The target is a metallophosphoesterase family protein from Eubacteriales, possibly just one domain of it: MKIGIISDTHNLLREEVIHNLKGCDLIIHAGDICNNDILERLKNIAKTVAVKGNNDKGDLEAILKEDEIIEIEGKRIYIVHERNNISINLEEVDIVIYGHSHKYNLE

The starting binder is a nanobody, numbered straight along its chain and not by an antibody scheme: QVQLQESGGGLVQAGGSLRLSCAASGNISFVLSYGWYRQAPGKERELVAGITFNGRTNYADSVKGRFTISRDNAKNTVYLQMNSLKPEDTAVYYCAVASSVRFSTPPERLYWGQGTQVTVSS

A model of the two together, with the target as the first chain:
Amino acid sequence: MKIGIISDTHNLLREEVIHNLKGCDLIIHAGDICNNDILERLKNIAKTVAVKGNNDKGDLEAILKEDEIIEIEGKRIYIVHERNNISINLEEVDIVIYGHSHKYNLE
Amino acid sequence: QVQLQESGGGLVQAGGSLRLSCAASGNISFVLSYGWYRQAPGKERELVAGITFNGRTNYADSVKGRFTISRDNAKNTVYLQMNSLKPEDTAVYYCAVASSVRFSTPPERLYWGQGTQVTVSS
Repeated sequence: MKIGIISDTHNLLREEVIHNLKGCDLIIHAGDICNNDILERLKNIAKTVAVKGNNDKGDLEAILKEDEIIEIEGKRIYIVHERNNISINLEEVDIVIYGHSHKYNLE
Repeated sequence: QVQLQESGGGLVQAGGSLRLSCAASGNISFVLSYGWYRQAPGKERELVAGITFNGRTNYADSVKGRFTISRDNAKNTVYLQMNSLKPEDTAVYYCAVASSVRFSTPPERLYWGQGTQVTVSS
């Protein structure tokens, strides 16, 4: 399974990002999408799981949670925009994905 | 804020067919799998069929070859086609969604529909 991880698009989805996401089975957006059109473009590329960032307002705020926990291939993945907003016991998850720091970690 | 609406249950004679539908709405971006479960009186709820976001299916042995799970991604709807129904298929059937591709327990973040009764008479 190929997973694309992005964050902090802030109303701009660059063509090189779109190119790198092609072929993914799943996209994870770790927040600050800022534009529903960007979210819809990502959904047209692959299944997209997204969390709310600091700048996600309006329609996005109504449909996004501040964090998510998912399981894929036996790994529990916790997704949150900012490190300081962690609301769970990290010993219970295998991978943590942060958005605000521009880090893309798979542990 | 996930809403699951099941439909398609009812009374049918043994050997007959029914098609269940489950429409998902609300905050469903977390959903990686849909499942149909059933619970007969006095029994534990059991997985009948499941389908992942990338199309993998899983069936209980008791329904293999008779039931088919499918999805309409555009409508966020999952279906269970039930053929060659038997009295032991009588149960309340529940739609469920989860943030996991795993169908075994415990599934991550699991939501249930209200259920739809299926009654198979002999």

The site centers on the target's strand residues E68 to I72 and T48 to A50, with L26 and R76 in strands as well. Around them lie helix residues A62 and I63 and loop residues including M1, K47, K65 and E73. The nanobody starts with CDR1 against K47, I63 and I70, CDR2 against M1, L26 and K47, and CDR3 mainly along I69 to I72. All structures here are predictions, and each verdict on binding comes from scoring them, with nothing measured. Every mutant is compared with the baseline, the best design up to that point, and mutations are always in the binder.

What does F103I do in CDR3? Predicted binding is reduced, and the mutant cannot be placed on the target with confidence. F103 has no consistent contact with the target, so the interface does not explain the loss. The ring may help to shape its own loop, but that is a guess.

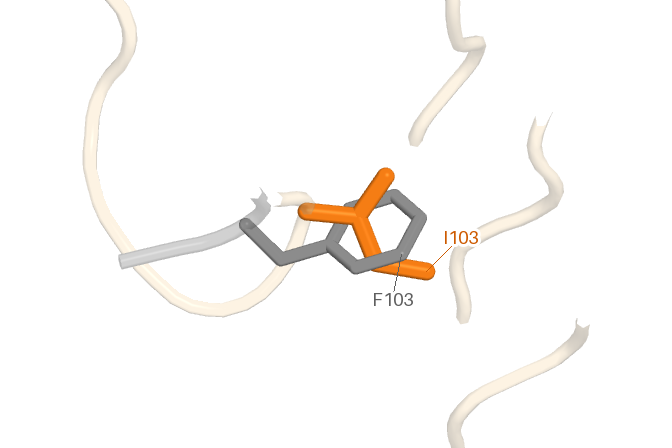
Close-up of F103I, with no target residue near enough to draw; in these close-ups the old side chain is gray, the new one orange and target residues blue. These views use one predicted model apiece and draw its polar contacts as dashes; some don't hold up in repeat predictions, and the text doesn't count them.

How does S100R, in the same loop, fare? It ranks far lower. The binder's S100 hydrogen-bonds to the target's E71, and although arginine could in principle form a salt bridge with that glutamate, no reliable complex emerges. A long side chain probably does not fit where a short one already reaches its partner.

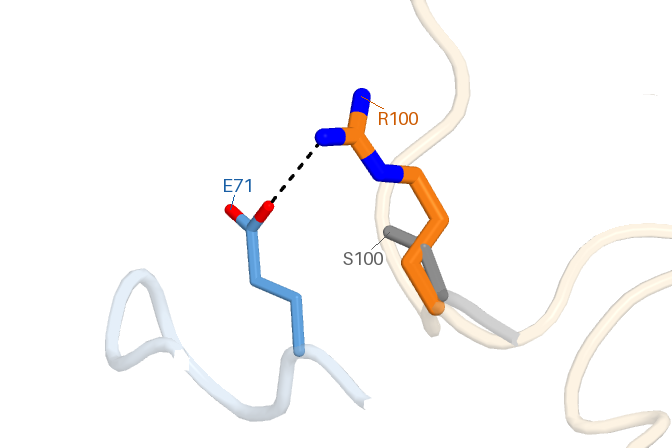
Close-up of S100R with the target's E71.

What happens with F53I in CDR2? Predicted binding is greatly reduced. The F53 ring rests against the target's M1, L26 and K47, whose side chains all offer nonpolar carbon, and with isoleucine the binder's position becomes uncertain. Being hydrophobic seems insufficient here, perhaps because a smaller, branched side chain cannot cover the same surface as a flat ring.

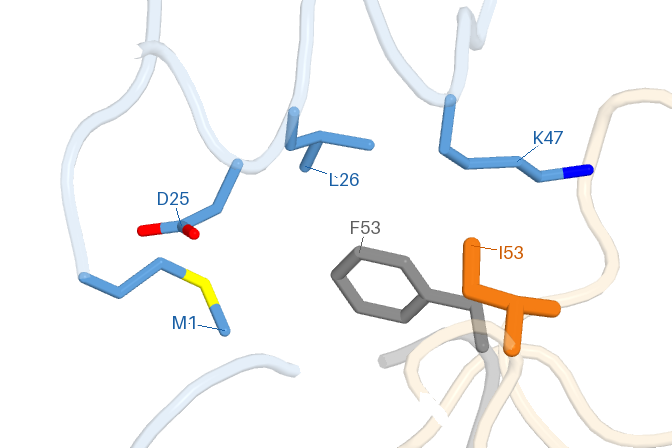
F53I laid onto the baseline pose, with the target's M1, D25, L26 and K47.

What about F53Y together with R102W? This mutant ranks far lower and has no dependable docking. Tyrosine adds a hydroxyl to the ring that lies on the target's M1, L26 and K47. Tryptophan puts a bulky ring system in CDR3, where R102 leans against the target's E71 and bonds to it through the backbone. Either mutation, or both, could be responsible.

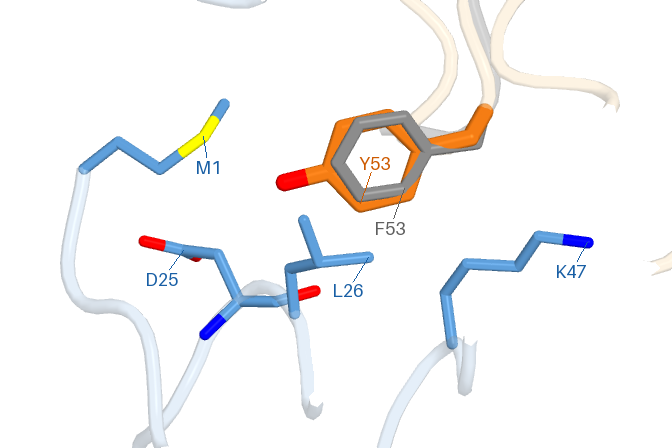
F53Y laid onto the baseline pose, with the target's M1, D25, L26 and K47.

And if N27D is paired with F53L? Predicted binding is again sharply reduced, and the arrangement of the complex is left in doubt. In CDR1, N27 sits against the target's I63 and hydrogen-bonds to its backbone. Aspartate lacks asparagine's side-chain hydrogen-bond donor, while leucine removes the ring at 53. Both are plausible costs, and this mutant cannot separate them.

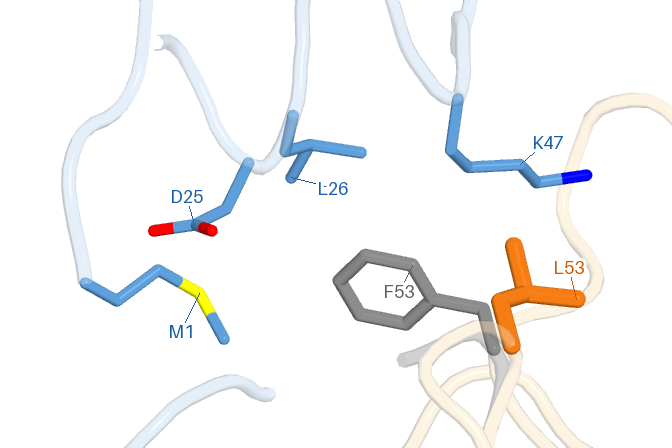
F53L laid onto the baseline pose, with the target's M1, D25, L26 and K47.

What comes of S99V in CDR3? It ranks far below the baseline, with no trustworthy binding mode. S99 hydrogen-bonds to the backbone of the target's I69, touches I70 and pairs backbone to backbone with E71. Valine might look suited to a neighbor like I70, but its side chain cannot hydrogen-bond, so it probably leaves the I69 backbone without a partner.

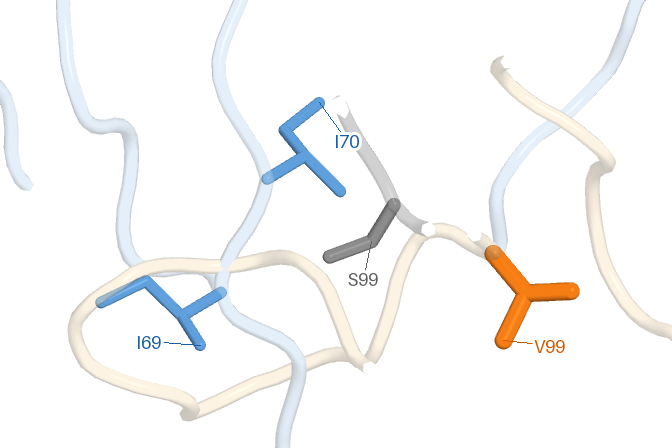
S99V laid onto the baseline pose, with the target's I69 and I70.

How does the CDR1 mutation F30H compare? Predicted binding is reduced, and the binder no longer settles convincingly on the target. F30 only grazes the target's E68, which says little about why a smaller, more polar ring should cost anything. Its role may lie partly in supporting the loop.

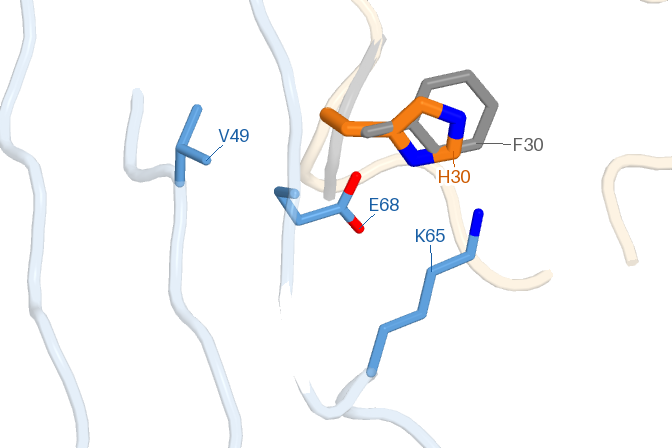
Close-up of F30H with the target's V49, K65 and E68.

Where does F53T rank? Far lower, and its placement is uncertain. Threonine is small and partly polar, with little surface to offer the target's M1, L26 and K47. Taken with F53I, this suggests that the patch needs the breadth of the phenylalanine ring.

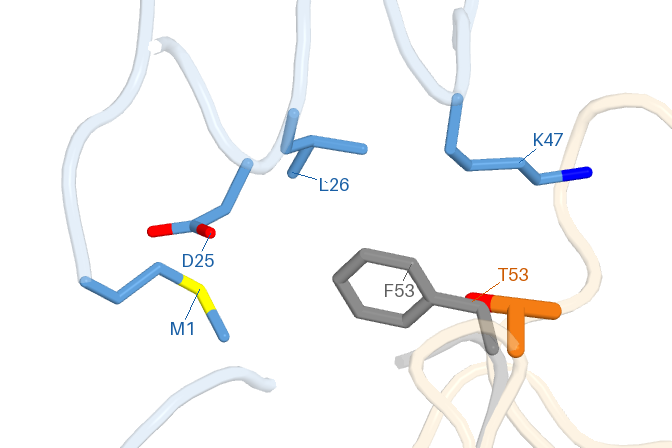
F53T laid onto the baseline pose, with the target's M1, D25, L26 and K47.

What follows from combining S29T in CDR1 with R102T in CDR3? Predicted binding is improved, and both mutations enter the baseline. T29 keeps the backbone hydrogen bond that serine made to the target's K47. T102 keeps the backbone bond to the target's E71 and replaces arginine's packing there with a further hydrogen bond. Nearby, the binder's S100 now rests against E71 instead of bonding to it.

A short hydroxyl side chain is a natural partner for a carboxylate, and threonine's branching may also steady a loop. Because the mutations arrive together, neither can be given the credit alone.

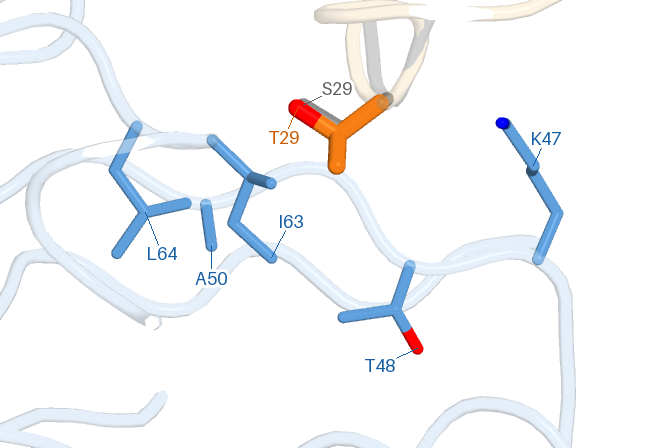
Close-up of S29T with the target's K47, T48, A50, I63 and L64.

What is the effect of S99N on this baseline? The mutant ranks higher and is carried forward. Asparagine preserves what serine did: the bond to the target's I69 backbone, the contact with I70 and the backbone pairing with E71. The differences appear elsewhere. The binder's N27 gains a bond to the backbone of the target's A62 and contact with K65, and T29 now meets V49. Meanwhile, V101 and T102 lose their backbone bonds to E71, and V101 eases away from I72.

One reading is that the longer polar side chain still satisfies the target strand while letting the nanobody lean toward CDR1.

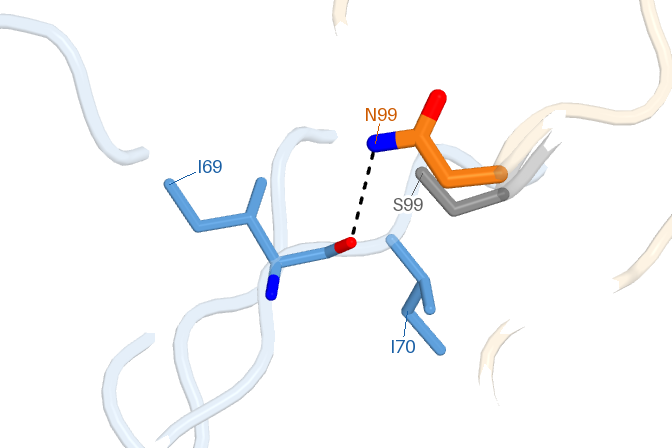
Close-up of S99N with the target's I69 and I70.

What does E108D, farther along CDR3, change? Predicted binding is essentially unchanged, so the baseline keeps E108. The glutamate forms a salt bridge with the target's R76, whereas the shorter aspartate makes no lasting contact, and the binder's R109 comes close to the like charge of R76. Since the ranking hardly moves, this salt bridge appears to contribute little.

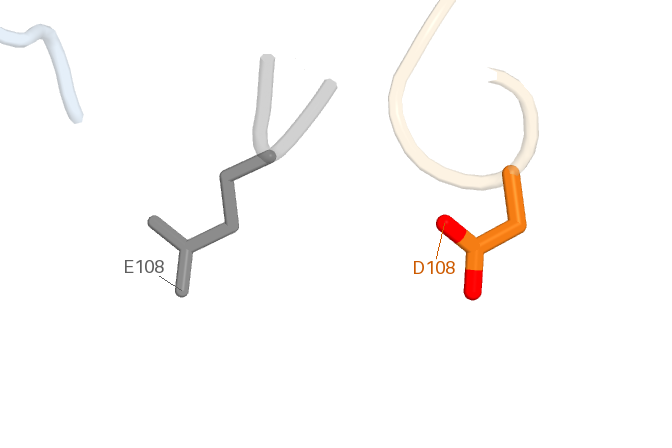
E108D, with the old binder laid onto the new pose and no target residue near enough to draw.

How do L32K and R109F fare together? They rank far lower, leaving no credible docked arrangement. In CDR1, L32 nestles against the target's K47, I70 and I72, so lysine brings a positive charge into a largely nonpolar spot beside another lysine. In CDR3, phenylalanine removes the salt bridge from R109 to the target's E68, though it also removes a like-charge approach to K65. The share of each mutation is unknown.

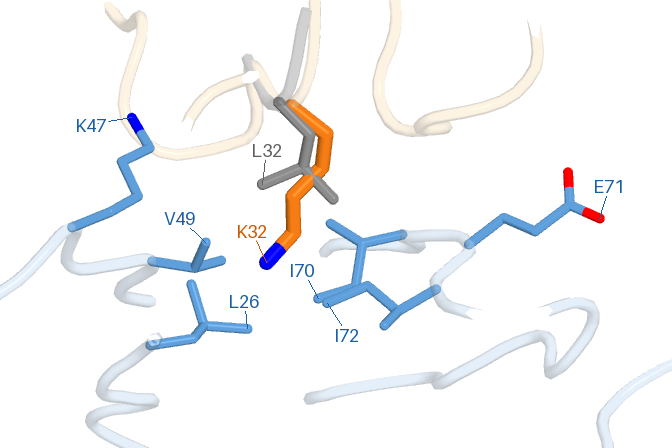
L32K laid onto the baseline pose, with the target's L26, K47, V49, I70, E71 and I72.

What happens when CDR1 takes G26R? Predicted binding is greatly reduced. G26 only brushes the target's I63, and arginine finds no stable partner of its own. The damage shows next door, where the binder's N27 loses its bonds to the backbones of A62 and I63 and its contact with K65. Glycine's small size or backbone freedom probably lets N27 reach the helix.

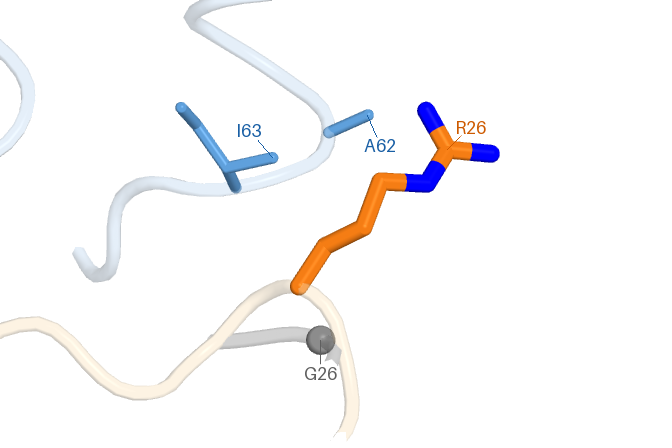
Close-up of G26R with the target's A62 and I63.

And L32V on its own? It ranks lower. Valine still touches the target's I70 but no longer reaches K47 or I72. The binder's V101 picks up contact with I72, while N27 loses its bond to the A62 backbone. As valine is also nonpolar, leucine's advantage seems to be its length, which spans neighboring parts of the site.

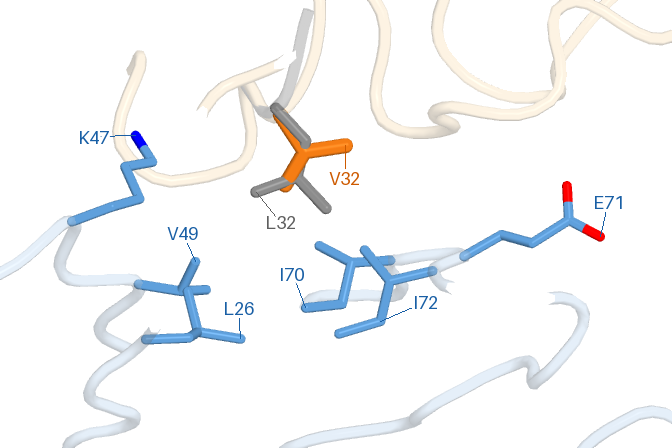
Close-up of L32V with the target's L26, K47, V49, I70, E71 and I72.

Where does N99L leave the design? Predicted binding is much reduced, with the binder's location unresolved. Leucine is close to asparagine in size but cannot make its side-chain bond to the target's I69 backbone. Serine and asparagine both support the modelled complex, while valine and leucine do not, which points to hydrogen bonding as the need at 99.

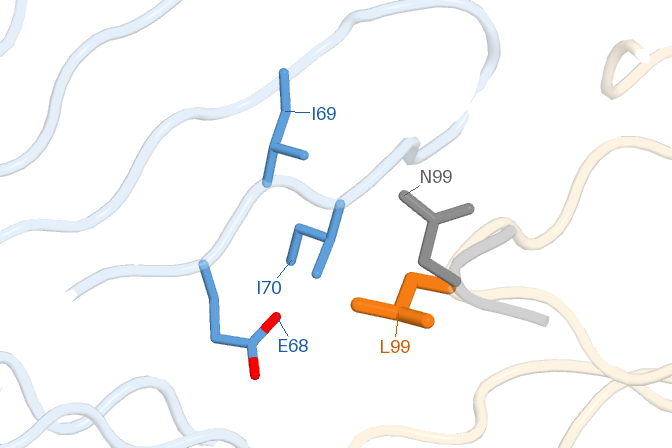
N99L laid onto the baseline pose, with the target's E68, I69 and I70.

What about T29V in CDR1? This mutant ranks far lower, and no well-defined complex is predicted. In the baseline, T29 bonds through its backbone to the target's K47, lies against V49 and hydrogen-bonds to the backbone of A50. Valine has nearly the same shape, with a methyl in place of the hydroxyl. That hydroxyl, which the original serine also had, is therefore likely to be what matters.

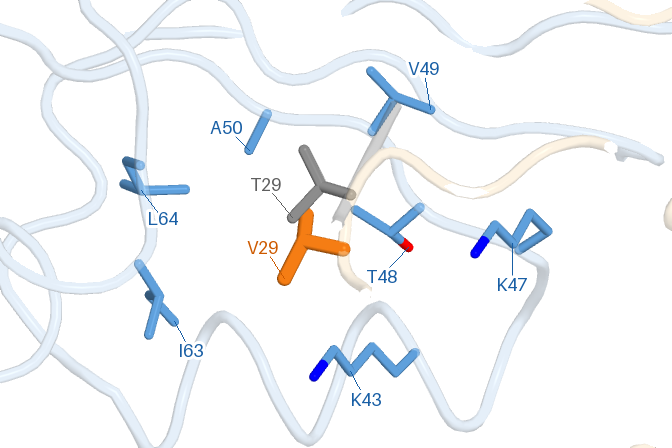
T29V laid onto the baseline pose, with the target's K47, T48, V49 and A50 among the residues drawn.

What does V101D do in CDR3? Predicted binding is improved, and the mutation is kept. V101 only skims the target's E71, I72 and E73. D101 restores the backbone pairing with E71, presses against I72 and hydrogen-bonds to the backbone of E73, while the binder's F53 also gains contact with I72. An acid near glutamates might seem unpromising, but aspartate can accept a hydrogen bond from a backbone NH, and this may fasten the loop to the end of the strand.

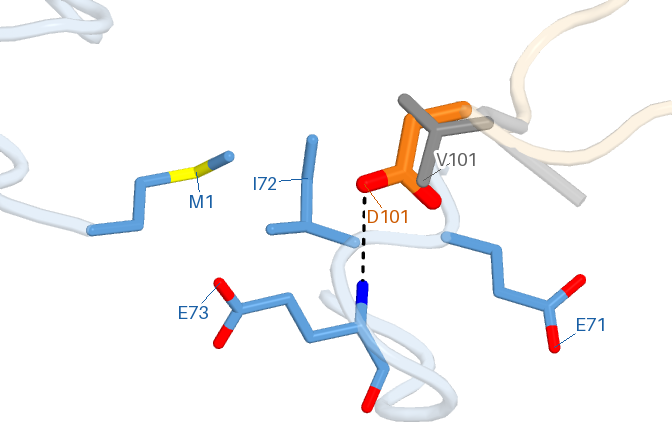
Close-up of V101D with the target's M1, E71, I72 and E73.

The best design overall carries S29T, S99N, V101D and R102T. It ranks far higher than the starting nanobody, although its predicted interface is only moderately confident.

Its sequence is: QVQLQESGGGLVQAGGSLRLSCAASGNITFVLSYGWYRQAPGKERELVAGITFNGRTNYADSVKGRFTISRDNAKNTVYLQMNSLKPEDTAVYYCAVANSDTFSTPPERLYWGQGTQVTVSS

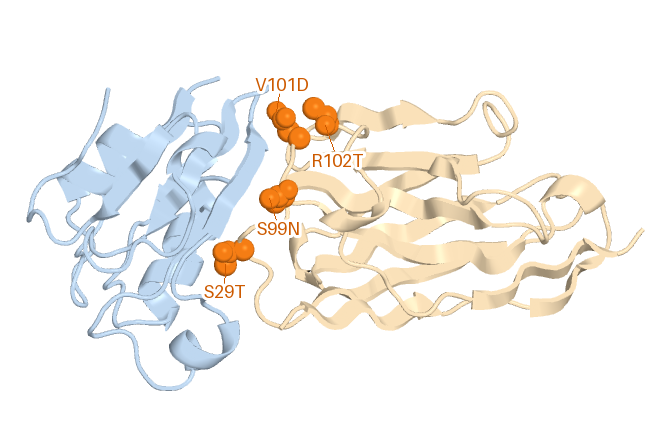
The whole final complex, with the target in pale blue, the binder in pale orange and the side chains that differ from the start as orange spheres.

For this target, the predictions favor short polar side chains that bond to exposed backbone, arranged around a nonpolar center. In the binder's CDR3, that means N99 toward the target's I69 and D101 toward E73, with both pairing along the E71 backbone and a small S100 bonding to E71. In CDR1, it means a hydroxyl at 29 toward A50, and N27 toward A62 and I63, with glycine kept at 26. At the center, the binder's L32 and F53 cover the target's M1, L26, K47, I70 and I72, with leucine's reach and phenylalanine's ring preferred. T102 belongs to the favored design, though its own contribution is untested.

The predictions argue against nonpolar replacements at binder positions 29 and 99, arginine at 26 or 100, and smaller side chains at 32 or 53. F30 and F103 are also best retained despite their slight or absent contacts, while a salt bridge to the target's R76 appears dispensable.